Researcher: The target is a TerB family tellurite resistance protein from Rhodocyclales: MPTSGHDTRNAIARLIGLTLMADGELADGELAALDRHDIPGLVGLSRDALLRAVADLSAELLDESAEARVAVLDPAHIDALLDAVTNPQQRLLVIRAMVVLAKSDGSISDPEQSLLRRALERWHLTLDDVVA

The starting minibinder is: MSKEAEKKIKIFFKAKRVIRKAFKDASDEDKEEVYEKTKKYLIEKYGFTEKQIEALFIFFGLRSKESKYFKELF

Folding the sequences together gives this model.
Amino acid sequence: MPTSGHDTRNAIARLIGLTLMADGELADGELAALDRHDIPGLVGLSRDALLRAVADLSAELLDESAEARVAVLDPAHIDALLDAVTNPQQRLLVIRAMVVLAKSDGSISDPEQSLLRRALERWHLTLDDVVA
Amino acid sequence: MSKEAEKKIKIFFKAKRVIRKAFKDASDEDKEEVYEKTKKYLIEKYGFTEKQIEALFIFFGLRSKESKYFKELF
Repeated sequence: MPTSGHDTRNAIARLIGLTLMADGELADGELAALDRHDIPGLVGLSRDALLRAVADLSAELLDESAEARVAVLDPAHIDALLDAVTNPQQRLLVIRAMVVLAKSDGSISDPEQSLLRRALERWHLTLDDVVA
Repeated sequence: MSKEAEKKIKIFFKAKRVIRKAFKDASDEDKEEVYEKTKKYLIEKYGFTEKQIEALFIFFGLRSKESKYFKELF
């Protein structure tokens, strides 16, 4: 069902999934942070939808086909996910979720920082726009 | 969520923990040696292929491909 609402939900789930996968230490900390900070509620998705996105991304990254790896590793596909989130309020919620998740393990890795920076730049936002 | 999906998540995060711990304190001079040791461990312990290892390392920003787009991502 390629409606804008469904496509946006899939993109948000995959962006959050990439953030979880890229974080510096301990996946267990990030998964606990999903519940502790109610990330699914923040972005309007179920916990299962976020976990399915992580599972799909993991399978794609570990798939040996070039097409699957491009879907996860190619900046153009990251930009396509970012462009699929067109609603300004949802963009702010996604950034907020990324920041919360990035801080949950006590450090921000270079891949996490690159993804967050890319989202801010492509959406023309700053961290000040997401002030909690 | 299926048992296959749970397995994929678990395998990814186990690999992530191994890679992150191995590289936490690695110097730039040690990184190639750490890479080779880590790759051998992941192949032997978890059955990853070399292409899967490359994908993981590129994802974590620990190796680059010649494409600058991948470098910009991680």

Modeller: None of these binders has been made or tested; all structures and outcomes are computed.

Researcher: Binder K16 hydrogen-bonds to the backbone of target L20, M21 and D23, while binder F59 nestles among target L18, M21, A22, L61, V72 and L73. Binder A5 and A55 only graze the surface. Does A5L/K16H/A55M/F59M improve or worsen binding?

Modeller: It greatly worsens predicted binding, leaving no reliable bound structure. Replacing K16 and F59 is a plausible cause, but the changes cannot be separated.

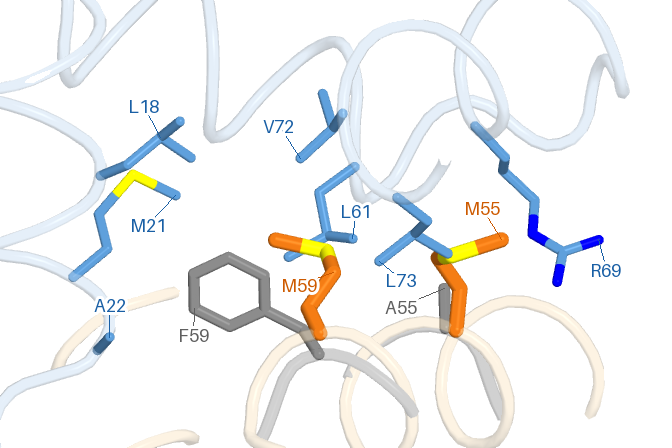
F59M/A55M is overlaid on the earlier pose near target M21, L61 and L73, with old side chains gray, new ones orange and target residues blue. In every panel, a dashed line is a polar contact in that particular model; only those that persist from model to model count as bonds in the text.

Researcher: Binder F70, in helix 4, rests on target L73. With F70H, is there a gain, a loss or no real change?

Modeller: No real change is predicted. Histidine makes no lasting contact, suggesting that this interaction is dispensable. The starting design remains the current lead.

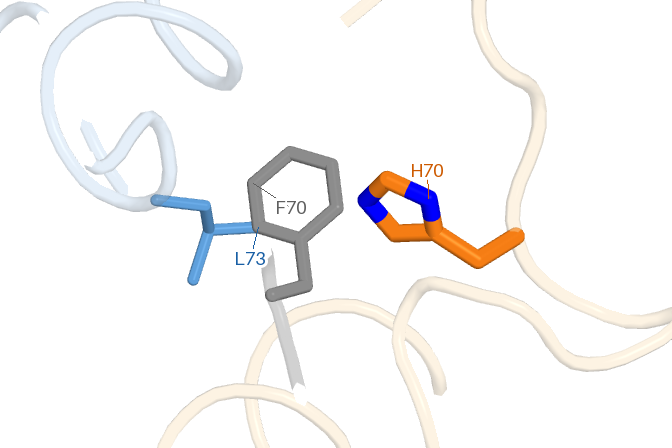
F70H is shown near target L73, with the old binder overlaid on the new pose.

Researcher: Would F59L alone, in the hydrophobic patch around target M21 and L61, make it bind any differently?

Modeller: Yes, far more weakly in the prediction. Leucine keeps only target A22, and binder L56 loses target L62. The smaller side chain probably cannot span the patch as the ring does.

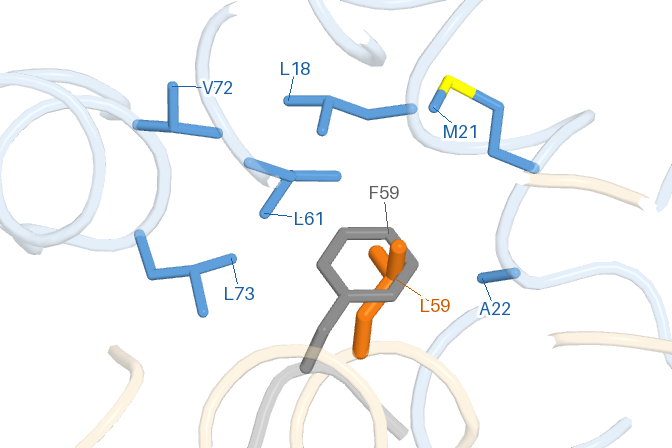
F59L is shown among target L18, M21, A22, L61 and L73.

Researcher: Binder L56, in helix 3, lies against target L62. How would binding shift with L56W?

Modeller: It is predicted to weaken sharply. No convincing complex forms, perhaps because tryptophan is too bulky for this space.

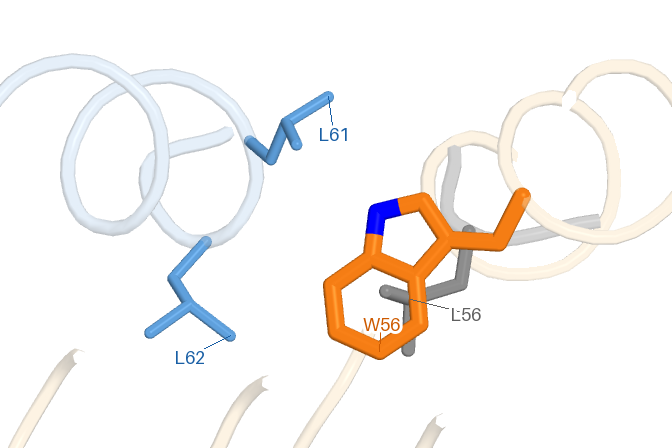
L56W is shown beside target L61 and L62.

Researcher: Is A5Q/R20K/F59Y/L73Y expected to enhance or reduce affinity? Binder R20 hydrogen-bonds to target S109 and the backbone of A22 and G24; the binder's own L73 has no stable contact.

Modeller: It is expected to reduce it. Binder Q5 reaches target A55, but K20 holds nothing. Binder Y59 bonds to the target's L18 backbone while losing A22 and V72. Either the loss of arginine's branched donor group or the added hydroxyl could be responsible.

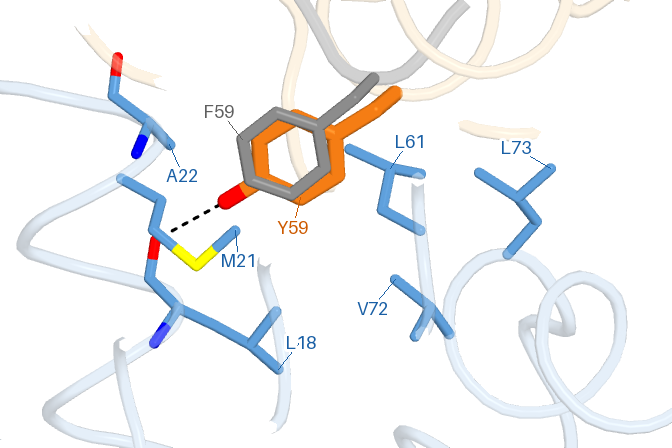
F59Y is shown among target L18, M21, L61 and L73.

Researcher: Binder K8, F48 and I58 touch target A59, L62 and L73, respectively. Does K8E/K16N/F48W/I58F improve or worsen binding?

Modeller: Predicted binding is much worse, with no dependable placement. Asparagine may be too short for lysine's backbone bonds, and the larger rings may crowd the interface.

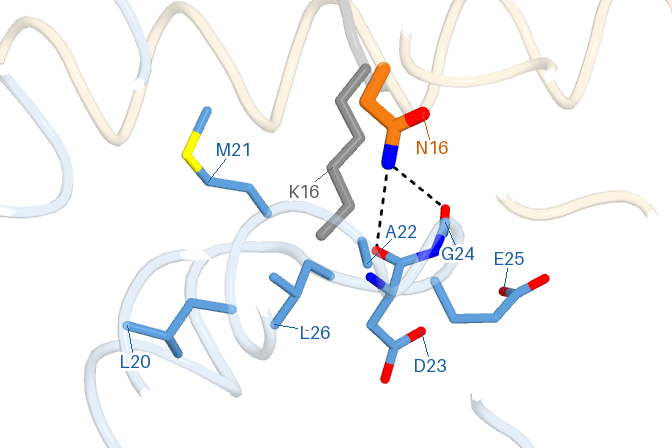
K16N is shown beside target L20 through L26.

Researcher: Binder F13 covers target L20, M21 and V54, while binder E72 has no steady partner. Say we introduce F13M/K16Q/A55L/E72I: gain, loss or neither?

Modeller: A large predicted loss. The bound arrangement is uncertain, so I can only suspect the removal of both a ring and a charged donor from helix 1.

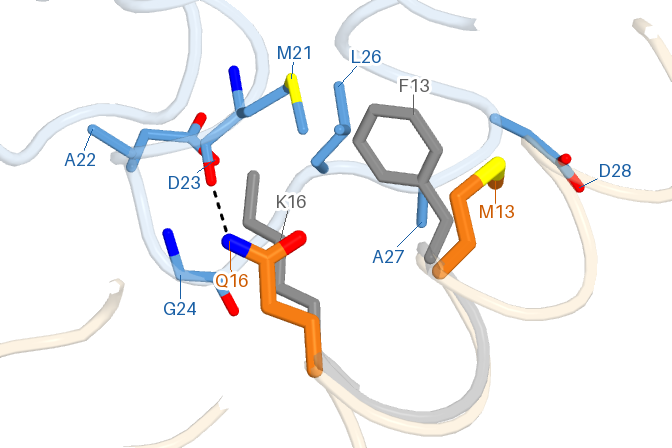
K16Q/F13M is shown near target M21, D23, G24 and L26.

Researcher: Binder F12 meets target M21, S58 and L61, and binder F60 brushes target M21 and P111. Would A5F/F12H/F59V/F60M bind any differently?

Modeller: Yes, it is modelled as far weaker, without a trustworthy pose. Binder F12 and F59 share target M21 and L61, so replacing both may undermine the hydrophobic centre.

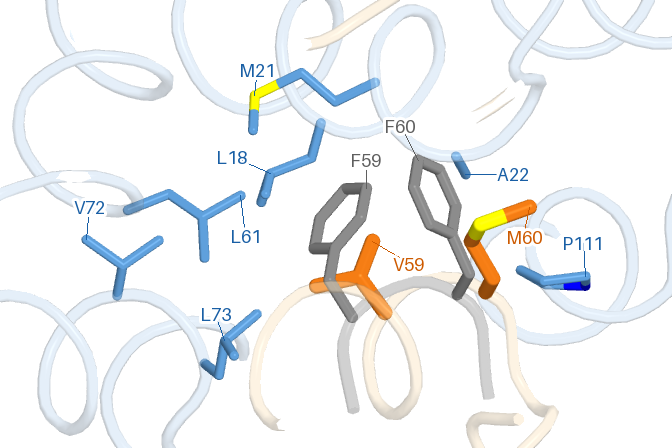
F59V/F60M is shown near target M21, L61 and P111.

Researcher: Binder I9 sits on target V54 and A55, while binder A55 skims target L61, R69 and L73. How would I9V/A55E/Y69M/F70K shift binding?

Modeller: It is predicted to weaken. Binder V9 keeps the same partners and E55 forms a salt bridge with target R69, but binder positions 58 and 70 lose target L73. The new charge pair apparently cannot offset the combined costs.

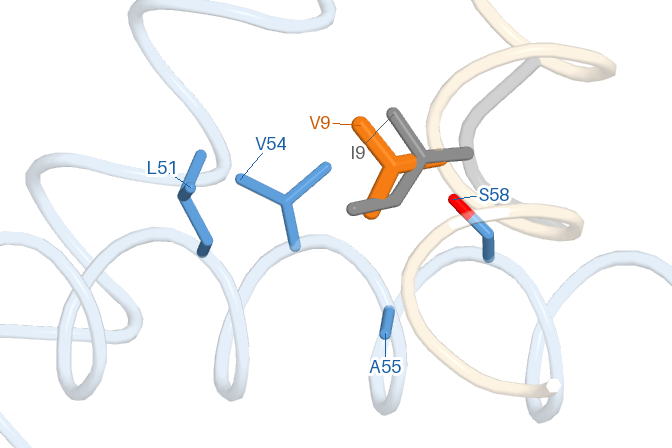
I9V is shown beside target L51, V54, A55 and S58.

Researcher: Is F70V, which removes the ring resting on target L73, expected to enhance or reduce affinity?

Modeller: Neither is expected. Like histidine, valine gives up the contact at no evident cost.

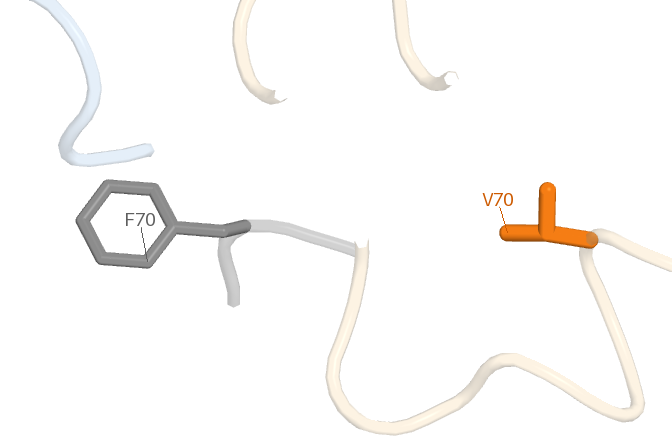
F70V is shown with the old binder overlaid on the new pose and no target residue close enough to draw.

Researcher: Binder R17 leans on target L26, one turn from where F13 meets target M21. Does F13L/R17I/Y69F/E72K improve or worsen binding?

Modeller: It worsens predicted binding. Binder L13 trades target L20, M21 and V54 for L26 and G29, and I17 loses contact. Positions 69 and 72 stay off the interface, so the helix 1 changes seem the likelier cause.

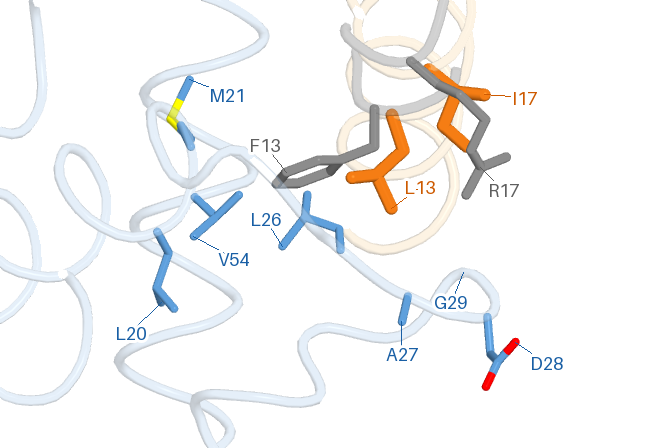
F13L/R17I is shown near target M21, L26, G29 and V54.

Researcher: F48E/F59M/F60L/F70M replaces rings facing target L62, M21, P111 and L73. Gain, loss or no real change?

Modeller: A heavy computed loss, with no well-defined complex. That fits the sensitivity of binder F59, although a charge beside target L62 could also hurt. The starting design is still the current lead.

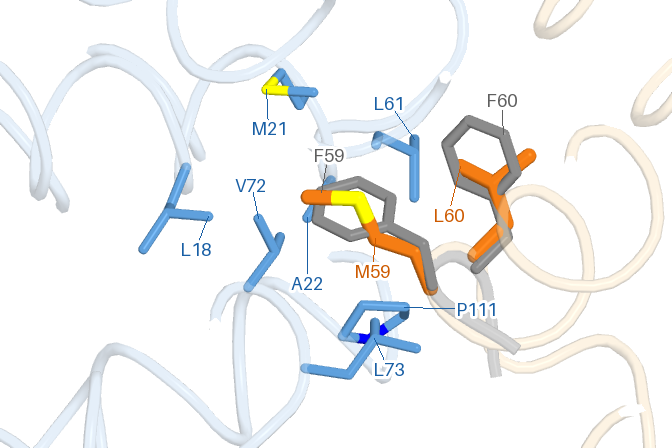
F59M/F60L is shown near target M21, L61, L73 and P111.

Researcher: Would I9M, at the contact with target V54 and A55, make it bind any differently?

Modeller: Yes, more strongly in the prediction, and it becomes the current lead. Methionine keeps those partners and adds target L26, probably through its longer, flexible chain. Binder A5, K8 and K10 also gain packing, which may outweigh K16 losing its bonds to target L20 and D23.

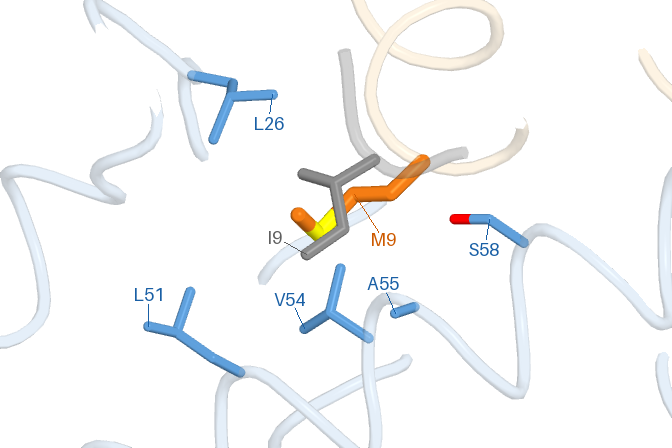
I9M is shown among target L26, L51, V54 and A55.

Researcher: On that background, how would binding shift with F12L, where the ring meets target M21, S58 and L61?

Modeller: It is expected to weaken. Leucine keeps target S58 and L61 and adds L62, but loses M21. The ring's reach to M21 probably matters.

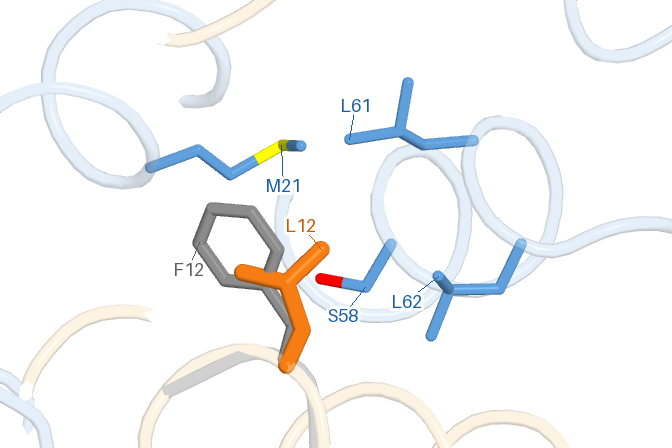
F12L is shown beside target M21, S58, L61 and L62.

Researcher: Binder F48 rests on target L62, binder F60 lightly touches target M21, A22, D110 and P111, and binder D30 and E72 lack stable contacts. Is D30E/F48L/F60L/E72N expected to enhance or reduce affinity?

Modeller: It is expected to enhance it, and all four changes join the current lead. Binder L48 only grazes target L62, and L60 only target P111. Meanwhile binder I11 gains target L62 and F59 regains target L18. Smaller side chains at the edge may let the centre settle, but no single change can take the credit.

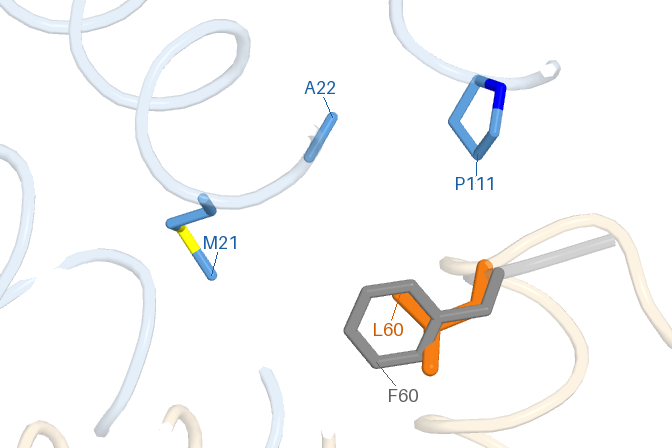
F60L is shown near target M21, A22 and P111.

Researcher: Binder M1 touches target L51 and A55. Does M1P improve or worsen binding?

Modeller: Neither; the prediction looks neutral, and the change is not kept. Proline touches target R52 instead, suggesting an adaptable terminus.

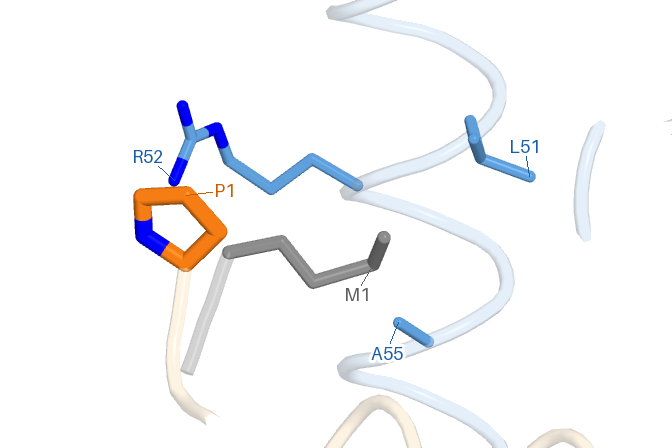
M1P is shown beside target L51, R52 and A55.

Researcher: Binder Q52 bonds to the backbone of target L62, and binder F74 touches target V70. Binder K65 is free, and binder L73 just brushes target L73. With Q52E/K65W/L73Q/F74L, gain, loss or neither?

Modeller: No real change is predicted, so the current lead stays. Binder W65 spreads over target V70, L73, D74 and P75, but E52 loses the hydrogen bond and binder positions 73 and 74 disengage. These effects may cancel.

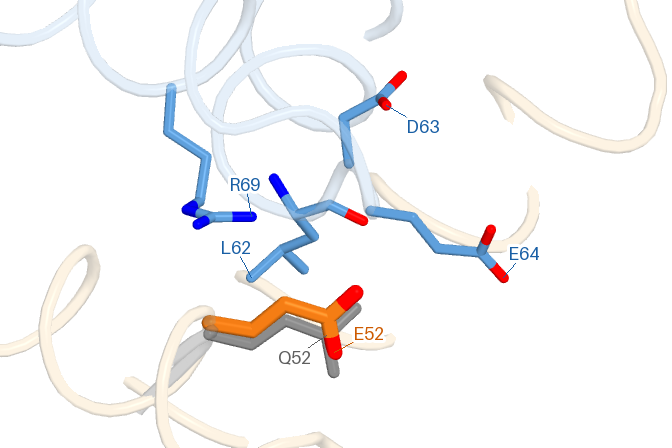
Q52E is shown near target L62, D63, E64 and R69.

Researcher: Would binder L73P, at that faint contact with target L73, alter binding?

Modeller: Essentially not, by the prediction, and it is not kept. Proline makes no lasting contact, and its tendency to break helices probably matters little so near the chain's end.

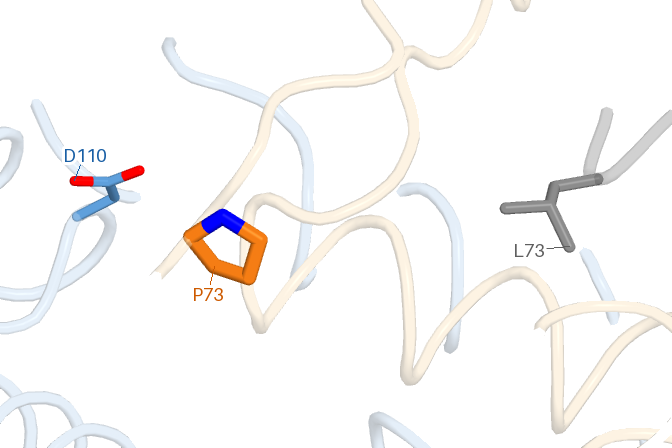
L73P is shown near target D110, with the old binder overlaid on the new pose.

Researcher: Binder F13 now contacts target M21, G24, E25, L26, L31 and V54. Binder K16 bonds to the target's M21 and G24 backbone, and binder I58 touches target L73. How would F13Y/K16I/I58V/K65Q shift binding?

Modeller: It is predicted to weaken greatly. Binder Y13 bonds to the target's L20 and M21 backbone but loses E25 and L31, while binder V58 keeps its partner. Binder I16, with no side-chain donor, loses contact. That is a plausible cause, though no trial isolates K16.

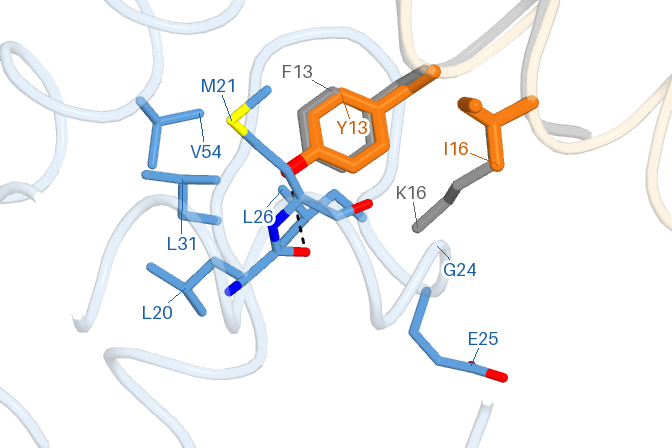
F13Y/K16I is shown near target L20, M21, G24, L26 and V54.

Researcher: Which design is best overall?

Modeller: The one carrying I9M/D30E/F48L/F60L/E72N. It is predicted to bind far better than the start, with a confidently modelled interface: MSKEAEKKMKIFFKAKRVIRKAFKDASDEEKEEVYEKTKKYLIEKYGLTEKQIEALFIFLGLRSKESKYFKNLF

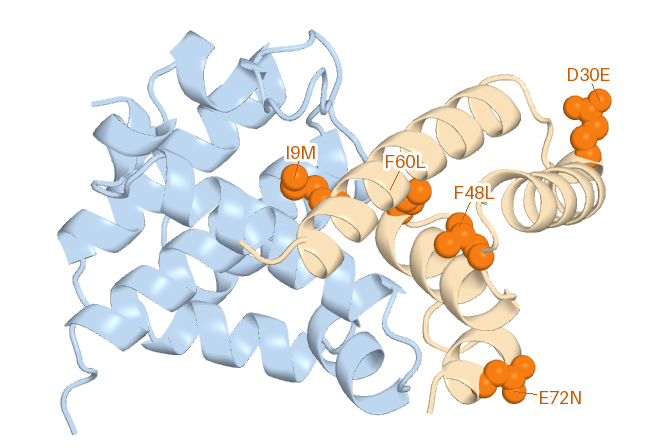
The final complex shows the target in pale blue, the binder in pale orange and the side chains that differ from the start as orange spheres.

Researcher: What does this target want from a binder?

Modeller: The predictions favor a hydrophobic face built from helices 1 and 3. Phenylalanines at binder positions 12 and 59 cover target M21 and L61, and leucine falls short at either. Methionine at 9 spans target L26, V54 and A55, while leucine at 56 suits target L62 far better than tryptophan.

They also favor keeping binder F13 against the target loop around L26, and the long, positive donors K16 and R20 beside the target backbone from M21 to G24. Leucines at binder positions 48 and 60 suit the edge. All of that evidence comes from combined changes.

Binder positions 1, 70 and 73 tolerate the substitutions tried. The predictions argue against shrinking the central rings, adding bulk at 56 or giving up the backbone donors, and an extra salt bridge or hydrogen bond does not guarantee a better design.